Swapping side chains on a nanobody against a PASTA domain, one candidate at a time

The surface this nanobody covers is mostly exposed strand: small polar residues, a few valines, and a patch of tyrosine and proline near the chain's end. The target is a PASTA domain-containing protein from Actinomycetes, a type of domain best known from bacterial cell-wall enzymes and kinases. Structures and effects alike were computed from modelled interfaces; nothing here was measured at the bench.

Target sequence: MTSQAGGSTQLHSNDPATKVGAFYLDALAEQGWTTTSKYQGQHSTNVVAKRGREGVTVQVSPSGSGSSISVTTYPVP
Starting nanobody: QVQLQESGGGLVQAGGSLRLSCAVSGSISSDDILGWYRQAPGKQREFVASILGDGIAGYRDSVKGRFTISRDNAKNTVYLQMNSLKPEDTAVYYCNAIVFDRGSGNVFGQYWGQGTQVTVSS

Numbering simply counts along each chain, so it won't match standard antibody schemes.

In the starting model, the nanobody's framework lies along one edge of the target. R45 and F47 pair backbone to backbone with the target's S8 and G6, and F47 also rests on the target's Y74 and P75. CDR2 residues L52 and I56 meet the target's P77. CDR3 covers the rest: I98 sits on Y74, F100 on V48, F108 on Y39 and N46, and Q110 reaches Q59, S70 and T72. That design was the first current lead.

1. The first candidate combined A57->T in CDR2 with F100->Y in CDR3, and its predicted affinity increased. Binder residue 57 had no steady contact with the target, either as alanine or as threonine. Residue 100 rested on the target's V48 before and after, its aromatic ring kept and a hydroxyl added. The contacts therefore don't explain the gain, and the two replacements can't be separated. Both were carried forward.

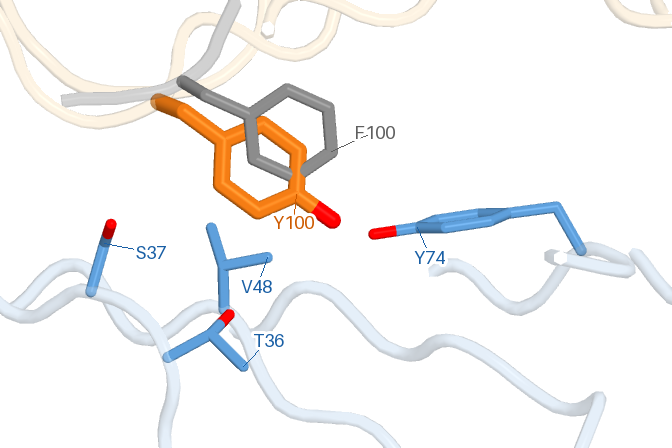
Close-up of F100->Y near the target's S37, V48 and Y74, with the old side chain gray, the new one orange and the target's residues blue. Here and below, any dashes link polar atoms that lie close in one sampled model; the text follows the consensus of the predictions, so the two can differ.

2. Next came G58->A in CDR2 with V107->P in CDR3, a pair predicted to bind more tightly than the current lead. G58 had made no steady contact; A58 settled against the target's P75. Residue 107 touched nothing steadily in either form. Elsewhere, the backbone of the binder's D101 bonded to the target's S37, Q110 added contact with T57, and W112 added contact with T72. A likely contribution is the small nonpolar surface that alanine offers a proline, though proline 107 may have helped too. Both replacements joined the lead.

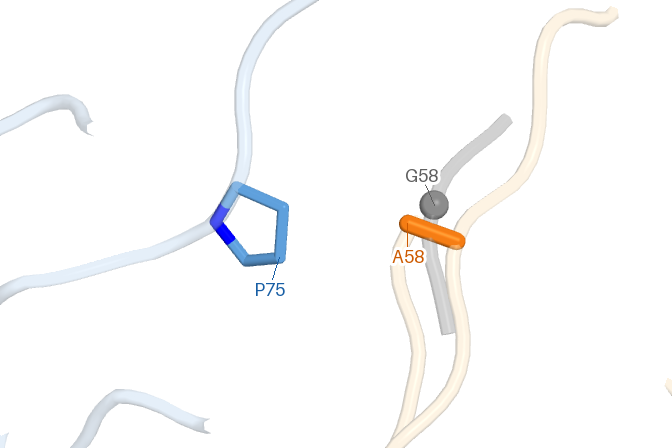
Close-up of G58->A beside the target's P75.

3. Q110->Y, made alone in CDR3, is expected to reduce affinity severely. In the lead, Q110 was a busy residue: it rested on the target's T57 and Q59, hydrogen-bonded to Q59, S70 and T72, and made a further bond to Q59 through its own backbone. With tyrosine, the model found no placement it could trust, so the new contacts are unknown. Tyrosine is still partly polar, so its bulky, rigid ring is the likelier problem in this strand-lined spot. The lead kept Q110.

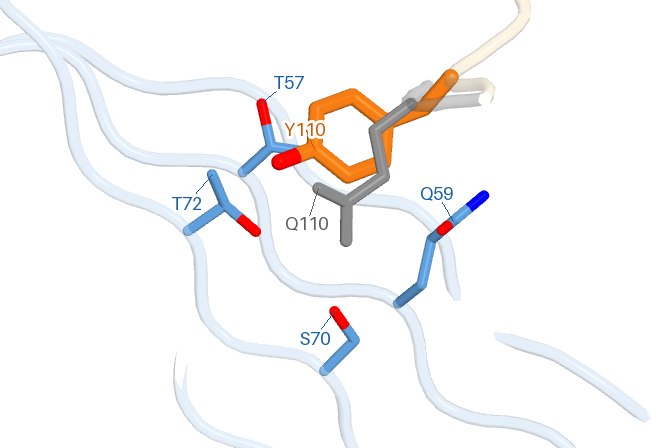
Close-up of Q110->Y laid onto the earlier design's pose, with the target's T57, Q59, S70 and T72.

4. This candidate paired A58->I in CDR2 with Q110->Y in CDR3, and it too is predicted to bind far more weakly. A58 had been resting on the target's P75, and Q110 had its full set of contacts with T57, Q59, S70 and T72. Neither new side chain could be placed reliably. Since Q110->Y alone had already fared this badly, it could account for the whole loss, and the effect of the larger isoleucine at 58 stays unknown. The lead was unchanged.

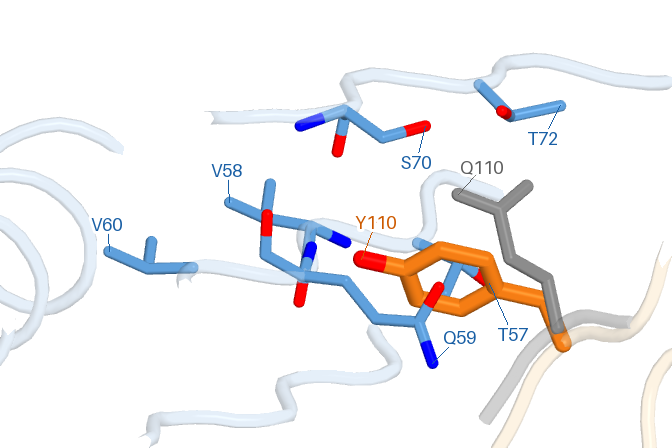
Close-up of Q110->Y laid onto the earlier design's pose, with the target's T57, Q59, S70 and T72 among the residues drawn.

5. Q110->T, again a single replacement, is expected to enhance affinity. Threonine gave up the glutamine's side-chain bonds to the target's Q59, S70 and T72, but it hydrogen-bonded to T57, kept the backbone bond to Q59 and rested on T72. Around it, the binder's Y37 bonded to the backbone of the target's T73, D61 bonded to S3, and I98 touched T57. Some contacts went: F47 with Y74, I56 with P77, and D101's backbone bond to S37. A compact side chain with both a hydroxyl and a methyl probably suits this mixed surface. T110 became part of the lead.

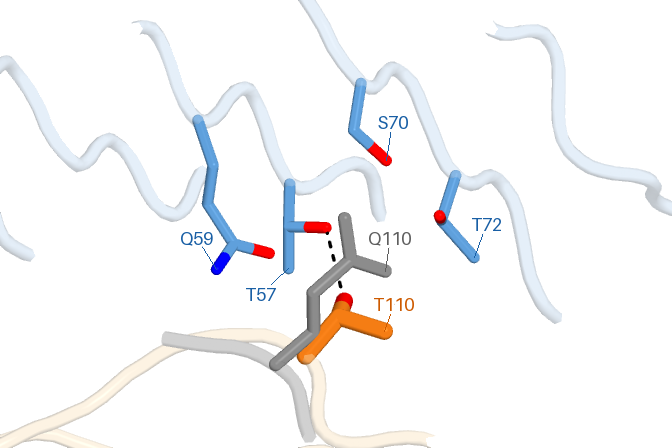
Close-up of Q110->T with the target's T57, Q59, S70 and T72.

6. L52->I in CDR2 came together with I98->W in CDR3, and predicted affinity decreased sharply. L52 had been resting on the target's P77, and I98 on T57 and Y74. The model could not place either replacement with confidence. Tryptophan is much bulkier than isoleucine and may not fit where I98 sat, whereas leucine to isoleucine is a mild change; even so, nothing here separates the two. L52 and I98 stayed.

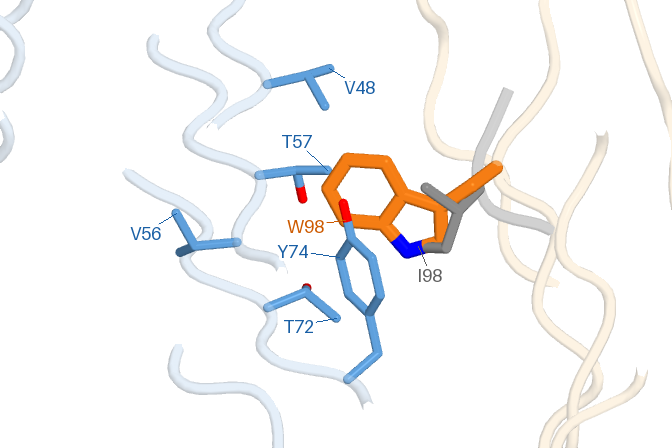
Close-up of I98->W laid onto the earlier design's pose, with the target's V48, T57, T72 and Y74 among the residues drawn.

7. T110->F, tried alone, is predicted to be very harmful. The threonine it replaced hydrogen-bonded to the target's T57, held Q59 through its backbone and rested on T72. No dependable pose emerged for phenylalanine. Its side chain is large and cannot hydrogen-bond, so it could not have replaced the bond to T57, which probably counts against it here. T110 remained in the lead.

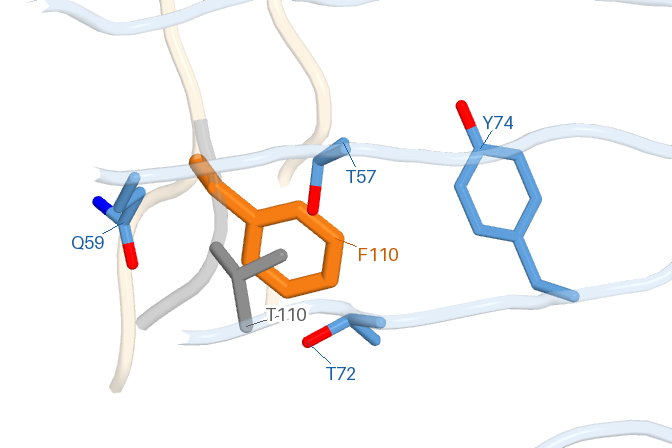
Close-up of T110->F with the target's T57, Q59, T72 and Y74.

8. I33->V in CDR1 and F108->I in CDR3 were made together, and the result is expected to hurt binding badly. I33 had rested on the target's Y74; the shorter valine no longer reached it steadily. F108 had covered S37, K38, Y39, N46 and V48, and isoleucine kept all of these except Y39, along with the backbone bond to N46. The binder's Y100 gained a backbone bond to S37, while Y37 lost its bond to T73, D101 its contact with S37, and T110 its contact with T72. Reduced nonpolar cover over the target's two tyrosines may be part of the reason, but the blame can't be divided. Neither replacement was kept.

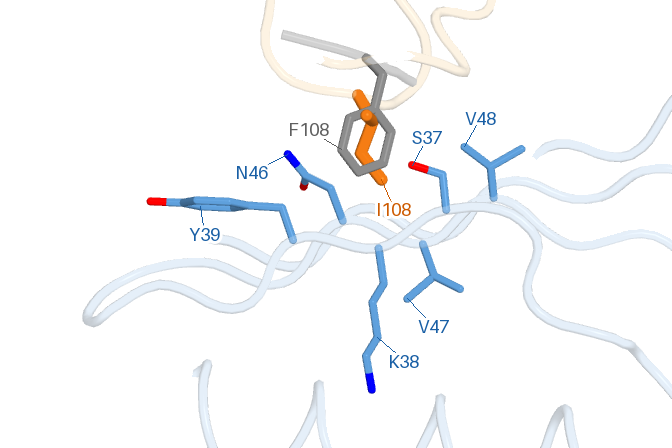
Close-up of F108->I with the target's S37, K38, Y39, N46, V47 and V48.

9. Y100->F and T110->F, both in CDR3, made up this candidate, which is predicted to bind much more weakly than the current lead. Y100 had rested on the target's V48, and T110 had its bonds to T57 and Q59 plus contact with T72. Neither phenylalanine could be positioned with any certainty. T110->F had already been very harmful alone, so this result says little about losing the hydroxyl at 100. The lead stood.

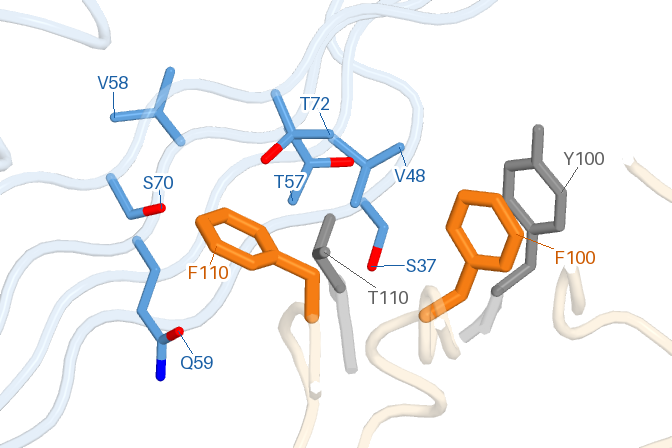
Close-up of T110->F and Y100->F, with the target's S37, V48, T57, Q59 and T72 among the residues drawn.

10. F108->M was a single replacement in CDR3, and its predicted affinity decreased greatly. Methionine held on to the target's S37, K38, N46 and V48, kept the backbone bond to N46 and added V47, but it lost Y39. Farther away, the binder's D61 lost its bond to S3, and D101 its contact with S37. These are modest changes for so large a drop, and the contacts explain it only in part. F108 stayed in place.

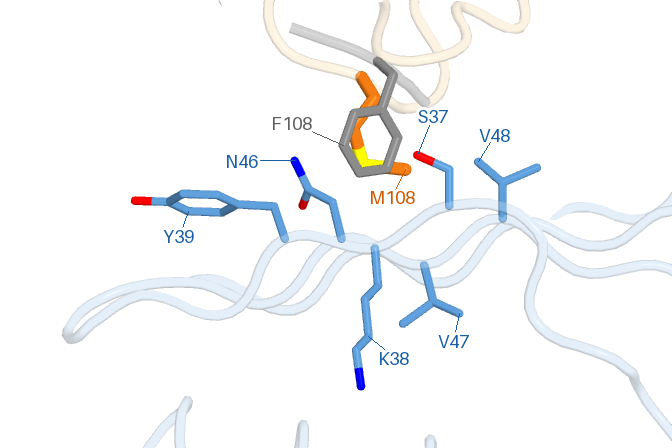
Close-up of F108->M with the target's S37, K38, Y39, N46, V47 and V48.

11. F108->M returned, this time with T110->S, and the pair is predicted to be harmless, about level with the current lead. Here methionine kept every contact F108 had made, including the one with the target's Y39. Serine kept the hydrogen bond to T57 and the backbone bond to Q59 but, lacking threonine's methyl, lost the contact with T72. The binder's I56 touched P77. Methionine's very different result when made alone remains unexplained, so its standing at 108 is uncertain. With no gain, neither replacement was adopted.

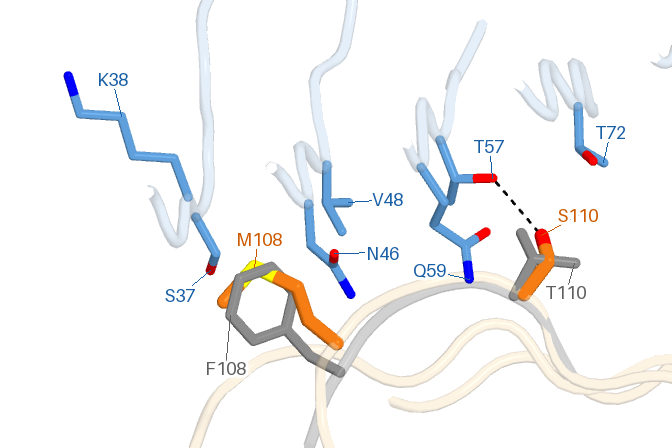
Close-up of F108->M and T110->S, with the target's S37, N46, V48, T57 and Q59 among the residues drawn.

12. G109->F and T110->S, neighbors in CDR3, are together expected to reduce affinity severely. G109 had only grazed the target's V48, T57 and Q59, and the phenylalanine found no steady contact at all. S110, beside it, was left just brushing Q59, without its bonds. P107 gained contact with Y39, but the binder's Y37 lost its bond to T73, and D101 and F108 both lost S37. A bulky ring in place of glycine probably pushed this stretch out of position, though the pair was not split. The lead kept G109 and T110.

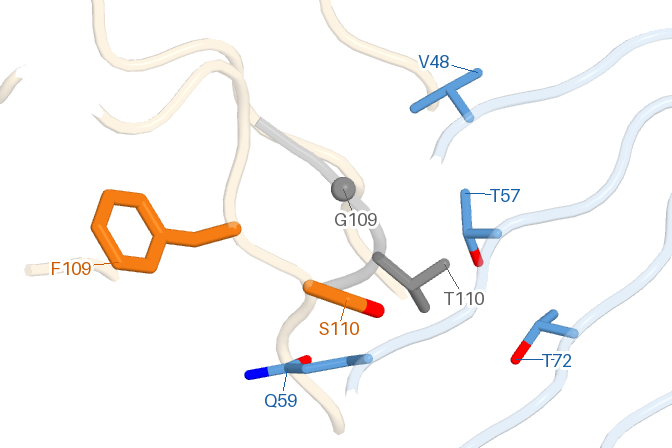
Close-up of T110->S and G109->F with the target's V48, T57, Q59 and T72.

13. A58->K in CDR2 was combined with Y100->H in CDR3, and the pair is predicted to be strongly harmful. A58 had rested on the target's Q4 and P75. Lysine kept P75 but brought its positive charge close to the target's R53, which is also positive. Histidine still rested on V48. D101 regained a backbone bond to S37, while D61 lost its bond to S3 and T110 its contact with T72. Repulsion between like charges is a plausible cause, but the histidine can't be cleared. Both replacements were dropped.

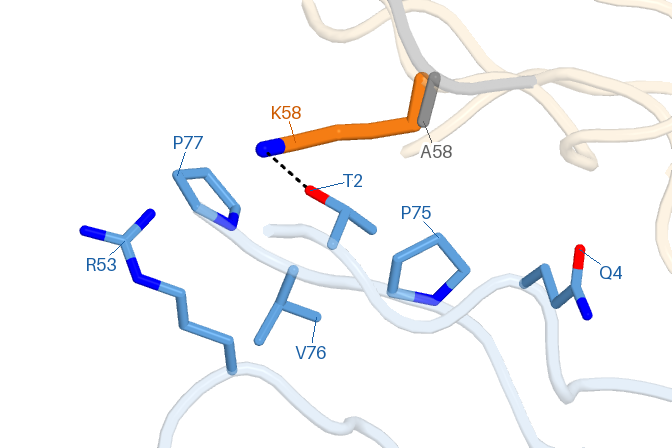
Close-up of A58->K, with the target's Q4, R53 and P75 among the residues drawn.

14. D101->N and T110->S, both in CDR3, left predicted affinity about where it was. N101 rested on the target's S37 just as D101 had, similar in size but without the charge. S110 again kept its bond to T57 and its backbone bond to Q59 while losing T72. The binder's D61 lost its bond to S3, at no visible cost overall. The aspartate's charge is probably not essential here. The lead was not changed.

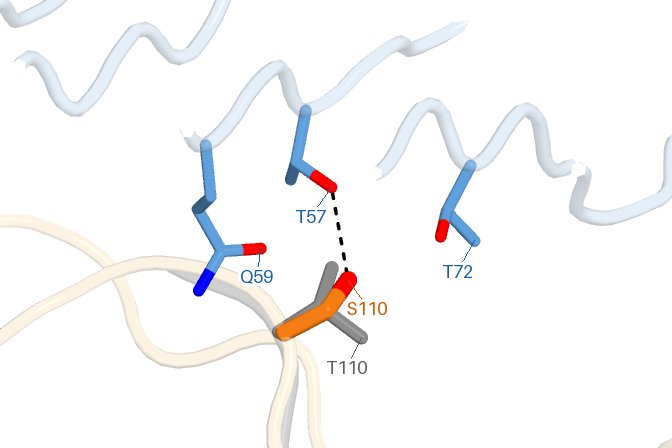
Close-up of T110->S with the target's T57, Q59 and T72.

15. A58->G in CDR2 and T110->L in CDR3 were made together, and the candidate is expected to bind far more weakly. The change at 58 took away the methyl that had met the target's Q4 and P75. The one at 110 replaced a hydroxyl that bonded to T57 with a purely nonpolar side chain. The model gave no reliable position for either. Leucine's inability to hydrogen-bond probably hurt, but the glycine may share the blame. A58 and T110 stayed.

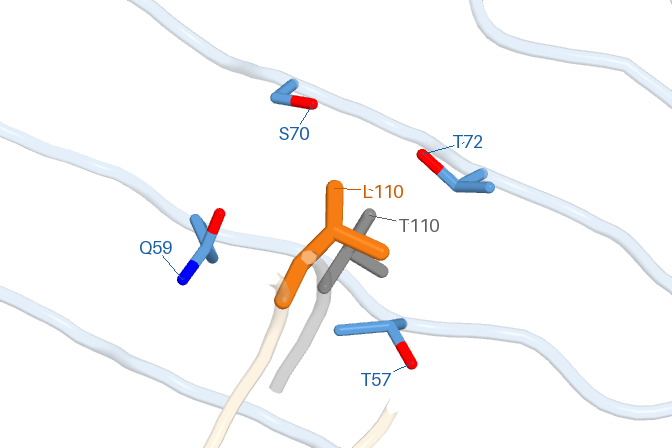
Close-up of T110->L with the target's T57, Q59, S70 and T72.

16. T57->F in CDR2 joined D101->E in CDR3, and predicted affinity decreased by a wide margin. The binder's T57 had only skimmed the target's T2, while D101 rested on S37. Neither replacement gave a pose worth trusting. Phenylalanine is far larger than threonine, and glutamate is longer than aspartate with the same charge, so size is a reasonable suspect, but which of the two mattered is unknown. Both were set aside.

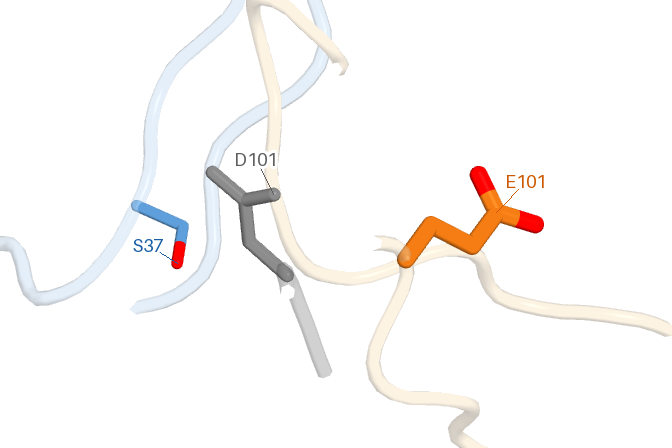
Close-up of D101->E laid onto the earlier design's pose, with the target's S37.

17. Y59->F, a single replacement at the end of CDR2, is predicted to be harmless, with essentially no change. Y59 had paired backbone to backbone with the target's Q4; F59 showed no steady contact, while the binder's I56 picked up P77. The new contact may have offset the lost pairing. Tyrosine's hydroxyl, at least, does not seem to be needed here. With nothing gained, Y59 was retained.

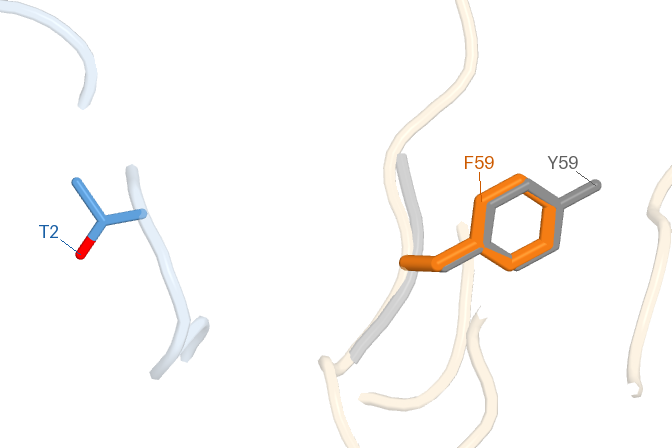
Close-up of Y59->F near the target's T2.

18. L52->W in CDR2 and Y100->F in CDR3 were tried together, and predicted affinity held about level with the lead. Tryptophan still rested on the target's P77, as leucine had. F100 kept V48 and added Y74. I56 gained P77 and F108 gained V47, while I98 lost T57. Both sites probably accept these aromatic side chains because the surface beneath them is largely nonpolar. The lead was left as it was.

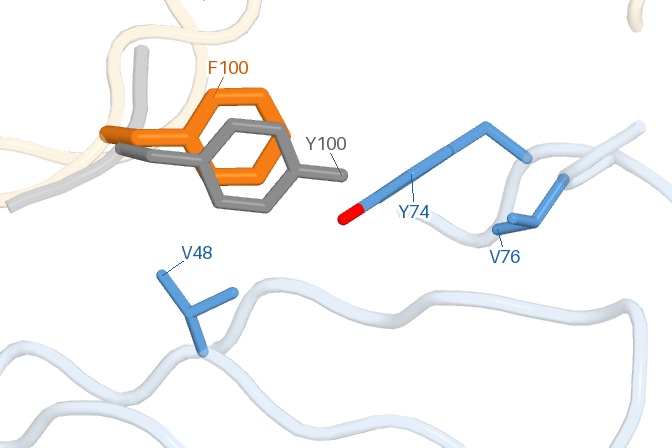
Close-up of Y100->F with the target's V48, Y74 and V76.

The best design overall was therefore the lead set by the fifth candidate, carrying A57->T, G58->A, F100->Y, V107->P and Q110->T. It is predicted to bind much more tightly than the starting nanobody.

Final nanobody: QVQLQESGGGLVQAGGSLRLSCAVSGSISSDDILGWYRQAPGKQREFVASILGDGITAYRDSVKGRFTISRDNAKNTVYLQMNSLKPEDTAVYYCNAIVYDRGSGNPFGTYWGQGTQVTVSS

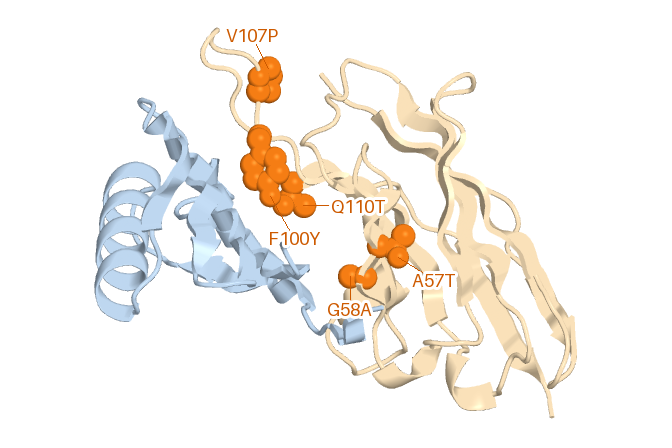
The whole final complex, with the target pale blue, the binder pale orange and the side chains that differ from the start shown as orange spheres.

What this target wants from a binder, as far as the predictions go, is a framework edge that pairs with its strands and a CDR3 that mixes nonpolar cover with a small polar contact. In the final model, the binder's R45 and F47 pair with the backbones of S8 and G6, and F47 also covers P75. Neither was varied, so their importance is inferred from contacts alone.

Position 110 gave the clearest lesson. The predictions favor a small side chain with a hydroxyl, facing the target's T57, Q59 and T72. Threonine beat glutamine, and serine held level in two pairs, though not beside G109->F. Tyrosine and phenylalanine each failed alone, and leucine failed in a pair, so large or purely nonpolar groups are best avoided.

At 108, phenylalanine over Y39, N46 and V48 is the safest choice. Isoleucine failed alongside I33->V, and methionine gave conflicting results. At 100, an aromatic ring over V48 is favored, and tyrosine and phenylalanine both look workable. At 98, isoleucine serves the target's T57 and Y74; tryptophan appeared only in a failed pair.

In CDR2, the predictions favor a small alanine at 58 against P75. Isoleucine, lysine and glycine there all came in failed pairs, so each is doubtful rather than excluded, but adding positive charge near the target's R53 looks unwise. Position 52 needs nonpolar cover for P77, from leucine or possibly tryptophan. At 101, aspartate or asparagine appears to suit S37, while the longer glutamate is unproven. Finally, glycine at 109 is best left alone, since the one bulky replacement there went badly, though not on its own.